Client: The target is an Mce-associated membrane protein from Intrasporangiaceae: MVSRYYRDSVQGLYDPAKTNPSFFEASSIGSALVDNVNALNAAKAQKARLTGETKLKSVQHVDTDLAKDLKASPPTVPVVTFLVCYDVTGVNVLDRSGKSIVPTSRKATGLRLLGVVNYEYPSPDGWRVAYVQPKADKC
The starting design is a 90-residue minibinder: MERRRFSDKLRRVTEEDLDYLRSLKRELEESGGSISESEMYRRAQHLANQIDVSELTEEELSLFSSFFKLYRKIYYDEDDDDFFSFFFSQ

A model of the two together, with the target as the first chain:
Amino acid sequence: MVSRYYRDSVQGLYDPAKTNPSFFEASSIGSALVDNVNALNAAKAQKARLTGETKLKSVQHVDTDLAKDLKASPPTVPVVTFLVCYDVTGVNVLDRSGKSIVPTSRKATGLRLLGVVNYEYPSPDGWRVAYVQPKADKC
Amino acid sequence: MERRRFSDKLRRVTEEDLDYLRSLKRELEESGGSISESEMYRRAQHLANQIDVSELTEEELSLFSSFFKLYRKIYYDEDDDDFFSFFFSQ
């Protein structure tokens, strides 16, 4: 799921005018999905698009908690957490004219904690990235 | 192969949901981060996980987005003015 999330987050912005927000629902839910849809809307508004791919330099399993109680307040759902070192060097952002608008100050790598949840546990098809927490600017 | 759409398992946002999120955002603004990070995030995150985000209006989406941006700014000192910043972290 982690790899699919990072692929979809870039691929969904290759042609923003043609991307339906539901495209991101295969790999994201919650705040991660909100982030993807917000980025899509911003790309549409600016007539910008992405090229390339995010590379995953490492994916480290951190924790697994399979407790499920959808009637709890707040609801408890199975969560698996990962520390992900990503690399966006190969990702470009192009304006309408095809000119790169990537800031020269862009950090090429980062470390994030991803929470992957499953509201349909134990179905293997129910896993989605629900949140992404920043951890460091550099792996 | 067709992508599996999770939206078939989600529910539509209600005005009660939006009022709850507005109240959480106000608490976050007033507390300035003195409330537990995990409690504040978990409450808003569990709400967002139940909602079909693809069906949100622009106003509804803006409320969710502004909450999570404020959360990241307060707890992680992350300034997210660039719409691609979650790919290009600073």
Where do they meet?

Consultant: The binder's second and third helices lie against the target's Ile29 to Val37 stretch, with further contacts around target Glu25, Pro74, Tyr119 and Tyr131 to Pro134. All structures and outcomes here are computed, with no experimental backing.

Client: How would Q45N with E78F change the binder's engagement with the target?

Consultant: Predicted engagement is about the same, so the parent sequence, our best so far, stays. In the binder's second helix, the shorter Asn45 loses glutamine's hydrogen bonds to target Ser31 and Ala130, suggesting they are dispensable. Loop residue 78 meets target Pro134 either way.

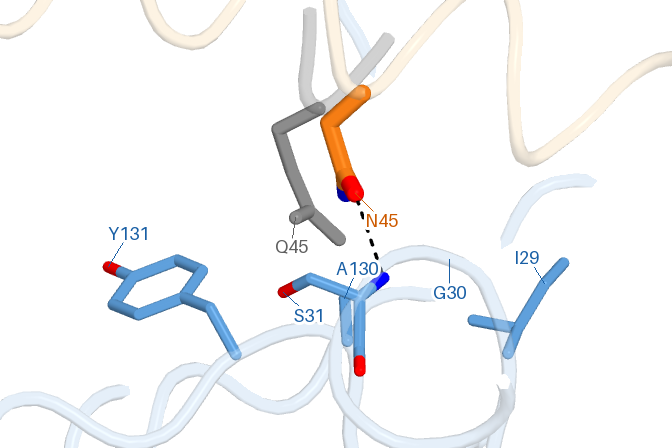
Q45N near target Ser31 and Ala130, with the old side chain gray, the new one orange and target residues blue. Only one of the repeated predictions is pictured each time, with dashes for its possible hydrogen bonds; the discussion ignores those that don't recur across predictions.

Client: Could N49K give a tighter hold?

Consultant: No, a far looser hold is predicted, with no reliable placement of the binder. Its second-helix Asn49 hydrogen-bonds to target Tyr119 and the Gly30 backbone. A long, charged lysine probably cannot fit there.

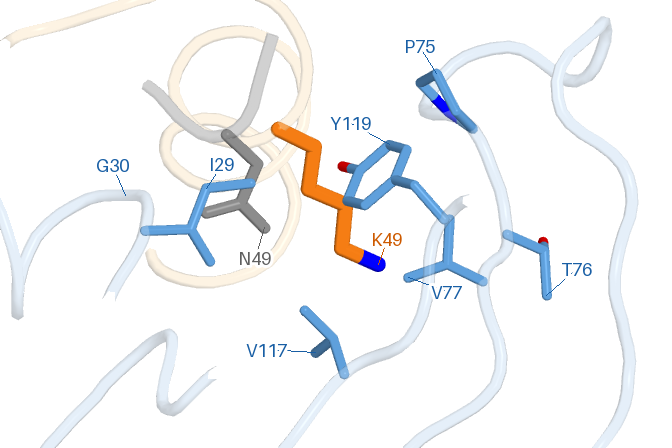
N49K laid onto the parent's pose, near target Ile29, Gly30 and Tyr119.

Client: Is the variant with A48L and F83E expected to keep, gain or lose binding?

Consultant: It is expected to lose binding. Binder Leu48 still rests on target Gly30, but Glu83 in the tail gives up phenylalanine's contacts with target Ala42 and Ala43, and the binder shifts. Crowding at Gly30 or lost nonpolar contact could be responsible.

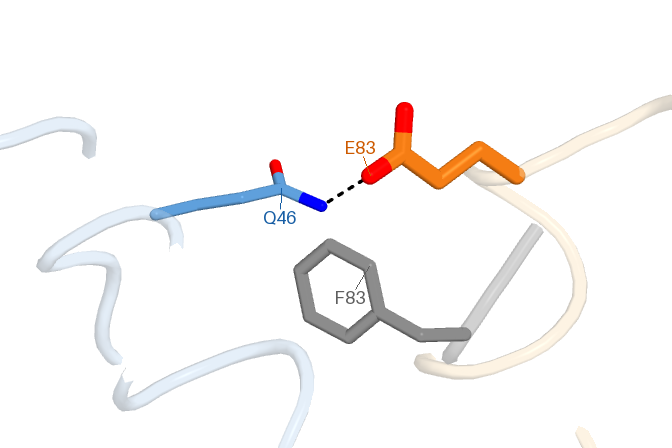
F83E near target Gln46, with the old binder laid onto the new pose.

Client: Tell me whether S54P affects binding.

Consultant: It seems to: predicted binding improves, and this becomes the parent sequence. In the loop between the binder's second and third helices, serine touches target Pro21 and Ser22 and hydrogen-bonds to Glu25. Proline gives up that bond but nestles against all three, and may stiffen the loop.

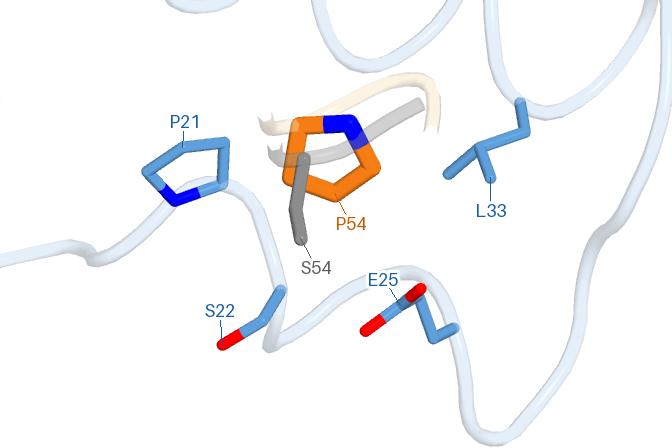
S54P beside target Pro21, Ser22 and Glu25.

Client: With V53N and F88H, does the binder bind more tightly than the parent sequence?

Consultant: No; predicted binding is far weaker, and no dependable complex emerges. Binder Val53, in that same loop, covers target Leu33, Val34 and Val37, while Phe88 in the tail only grazes Leu50 and Val93. Polar asparagine on that hydrophobic patch is the likelier culprit, though neither substitution is tried alone.

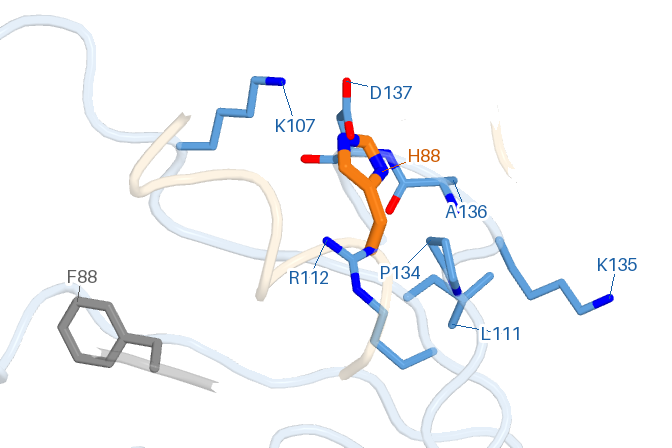
F88H laid onto the parent's pose, near target Arg112, Pro134 and Lys135.

Client: How would F64R change engagement?

Consultant: It weakens predicted engagement sharply, leaving the binder's position uncertain. Phe64, on the binder's third helix, lies against target Val34. Arginine would bring a charge onto that nonpolar surface, which is probably costly.

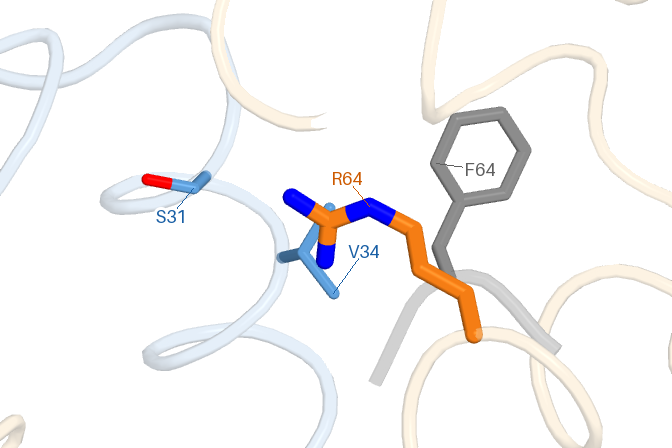
F64R near target Ser31 and Val34.

Client: Could D52H tighten the hold?

Consultant: No, the predicted hold stays similar. The binder's loop residue Asp52 sits near target Glu25, two negative charges together. Histidine replaces that with a hydrogen bond, yet the tidier chemistry brings no clear benefit, so aspartate stays.

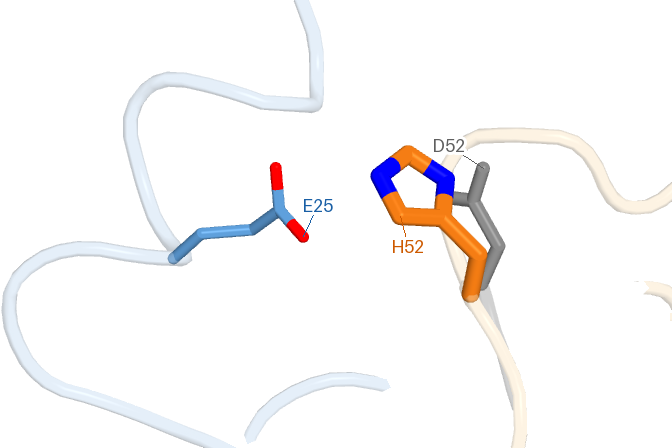
D52H beside target Glu25.

Client: Should S65V with E78D keep, gain or lose binding?

Consultant: A gain is predicted, and both enter the parent sequence. On the binder's third helix, Ser65 only brushes target Val34 and Asn38, whereas valine sits firmly against Asn38. Binder Asp78 keeps the Pro134 contact but loses glutamate's salt bridge to target Arg112. Valine's better fit is plausible, but this trial cannot divide the credit.

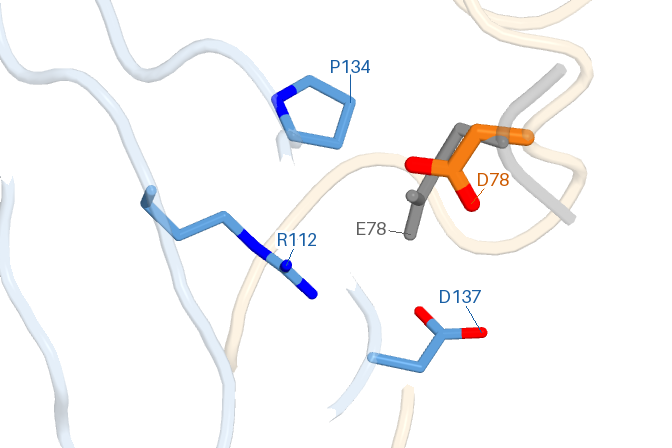
E78D near target Arg112, Pro134 and Asp137.

Client: Tell me whether Y41R, N49A, F83D and F88H together affect binding.

Consultant: They seem to: predicted binding improves, and all four are carried forward. The binder shifts, its second-helix Arg41 lying against target Tyr131 as tyrosine did. Ala49 trades hydrogen bonds for nonpolar contact with target Ile29 and Tyr119; given the lysine result, small size may suit this spot. In the tail, Asp83 loses hold of target Tyr86 and Val88, and His88 of Ala43, Gln46 and Leu50. No single substitution can claim the gain, but tolerance of F88H strengthens the earlier suspicion of V53N.

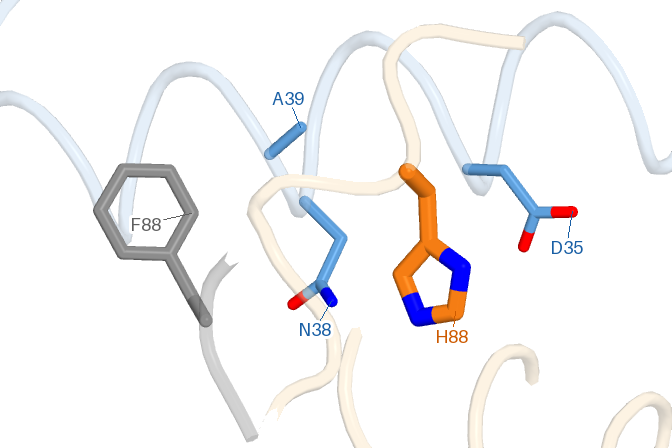
F88H near target Asp35, Asn38 and Ala39, with the old binder laid onto the new pose.

Client: Does S7P with Q45E bind more tightly than the parent sequence?

Consultant: No, predicted binding is essentially unchanged, and neither is kept. Near the binder's N-terminus, Pro7 loses serine's faint contact with target Glu25. Binder Glu45 preserves glutamine's hydrogen bonds to target Ser31 and its contact with Tyr131.

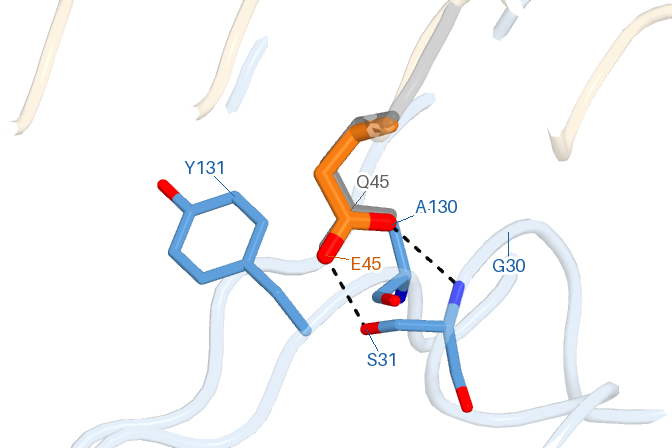
Q45E near target Ser31 and Tyr131.

Client: How would L61Y, Y71F, Y76D and H88F change engagement?

Consultant: They weaken predicted engagement greatly. On the binder's third helix, Tyr61 keeps target Val37 but loses Asn38, Phe71 lacks the hydroxyl that bonded to Gln133, and Asp76 still meets Gln133 and Pro134, adding a hydrogen bond to the former. Binder Phe88 reaches target Val93, but the pose moves and binder Val53 leaves Val37. A bulky tyrosine may disturb that patch, though blame cannot be assigned.

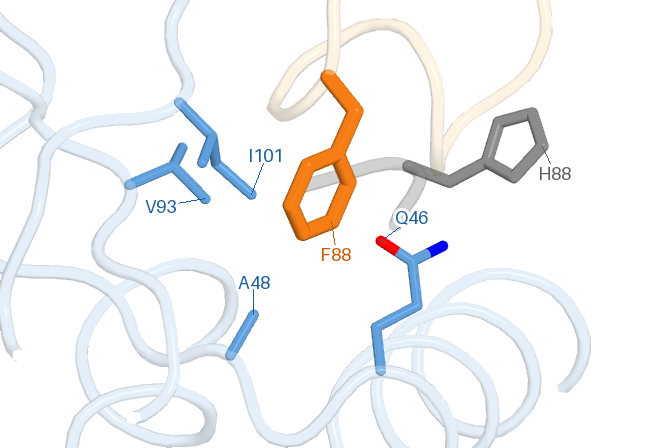
H88F near target Gln46 and Val93, with the old binder laid onto the new pose.

Client: Could Q45E alone give a tighter hold?

Consultant: No, the modelled hold stays similar. Glutamate again keeps the bonds to target Ser31 and the Tyr131 contact, while pressing closer on Ser31. The position appears to tolerate a negative charge without profiting from it.

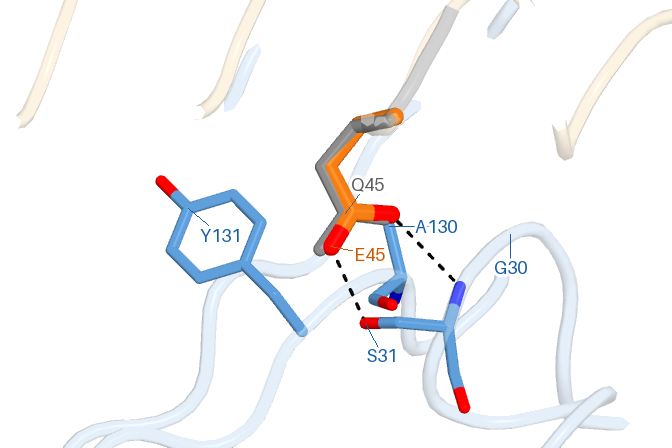
Q45E alone, near target Gly30, Ser31 and Tyr131.

Client: Is R41F expected to keep, gain or lose binding?

Consultant: It is expected to keep it, and arginine stays. Phenylalanine lies against target Tyr131, as arginine and tyrosine do, so a large side chain seems sufficient, whether charged or aromatic.

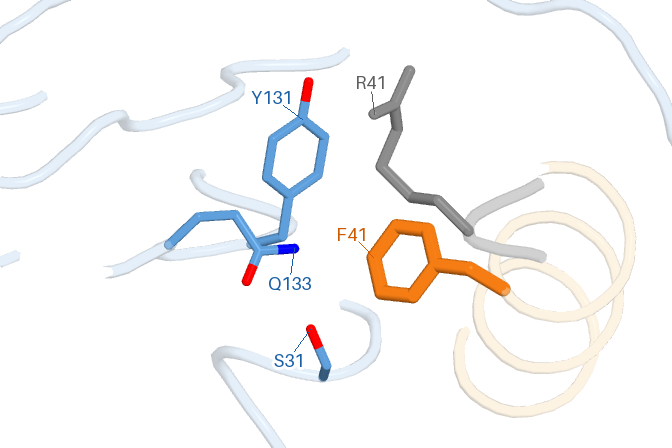
R41F beside target Tyr131 and Gln133.

Client: Tell me whether Q90K affects binding.

Consultant: It doesn't appear to in the predictions. At the binder's C-terminus, glutamine skims target Tyr5, Tyr6 and Ser9. Lysine settles against Ser9 and its backbone hydrogen-bonds to target Thr54, but contacts from a presumably mobile end may count for little.

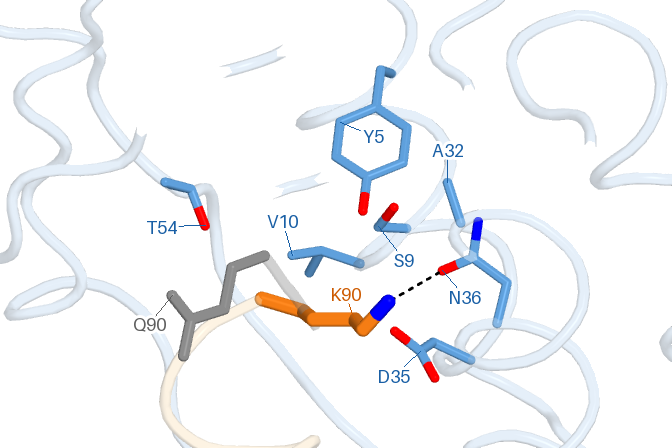
Q90K near target Tyr5, Ser9 and Thr54.

Client: Does R5F with H46N bind more tightly than the parent sequence?

Consultant: No, computed binding is essentially unchanged. Binder Arg5 has no lasting partner, and phenylalanine only just reaches target Glu120. On the second helix, Asn46 retains histidine's contact with target Pro75 and its bond to Tyr119, adding a Pro74 contact and a bond to the Pro75 backbone. Either polar residue seems adequate.

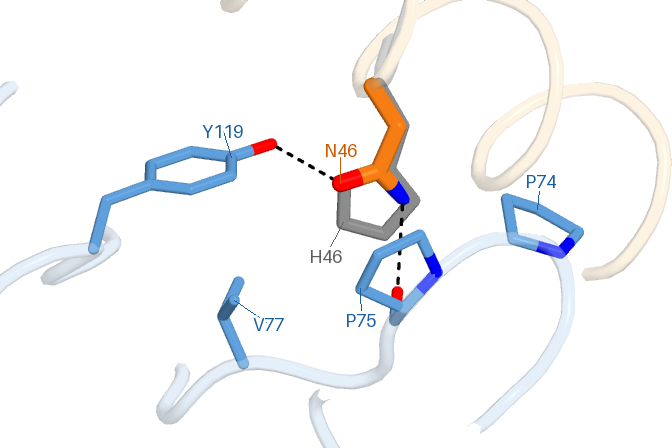
H46N near target Pro74, Pro75 and Tyr119.

Client: How would Q45E, V65S, D78E and S89N change engagement?

Consultant: They leave predicted engagement about the same, so none is kept. Binder Glu45 holds target Ser31 as before, Ser65 loosens from Asn38, and Glu78 stays on Pro134. In the tail, Asn89 hydrogen-bonds to target Tyr5, Ser9 and Arg112, where serine had no steady partner. This reverses an earlier winning pair without evident cost, so either the new bonds compensate or that pair matters less in this background.

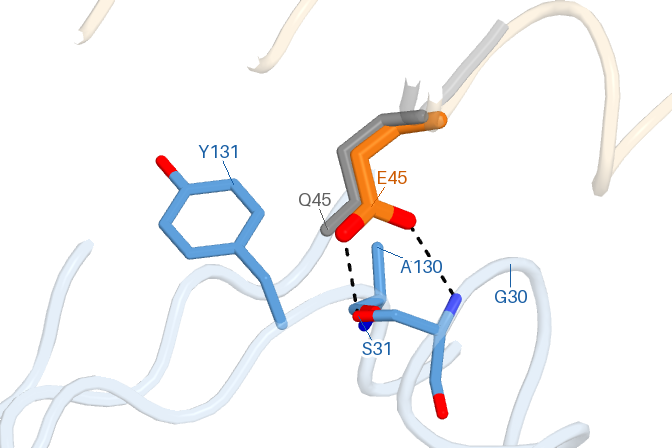
Q45E, as part of this combination, near target Ser31 and Tyr131.

Client: Which design comes out best?

Consultant: The one carrying Y41R, N49A, S54P, S65V, E78D, F83D and F88H, with a confidently modelled interface and predicted binding far better than the start: MERRRFSDKLRRVTEEDLDYLRSLKRELEESGGSISESEMRRRAQHLAAQIDVPELTEEELSLFVSFFKLYRKIYYDDDDDDDFSFFHSQ

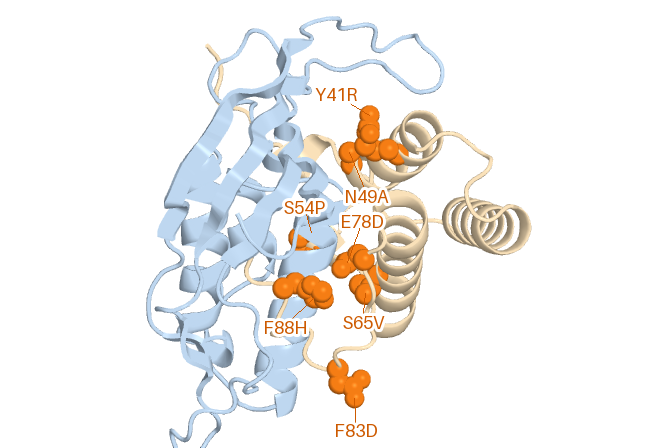
The final complex, with the target pale blue, the binder pale orange and side chains that differ from the start as orange spheres.

Client: What does this target want from a binder?

Consultant: The predictions favor nonpolar cover for target Leu33, Val34 and Val37, supplied by binder Val53, Leu61 and Phe64, with Pro54 against target Pro21, Ser22 and Glu25. They favor compact residues at binder 48 and 49, facing target Ile29, Gly30 and Tyr119, although the evidence for 48 comes from a paired substitution. Binder Tyr71, Arg72 and Tyr76 meet target Gln133, Asp35 and Pro134, but their individual worth is untested.

There is latitude at binder 41, where several large side chains serve, and among polar residues at 45 and 46. Extra hydrogen bonds at 52 or the tail's end bring no clear predicted gain. Avoid lysine at 49, arginine at 64 and, probably, a polar residue at 53.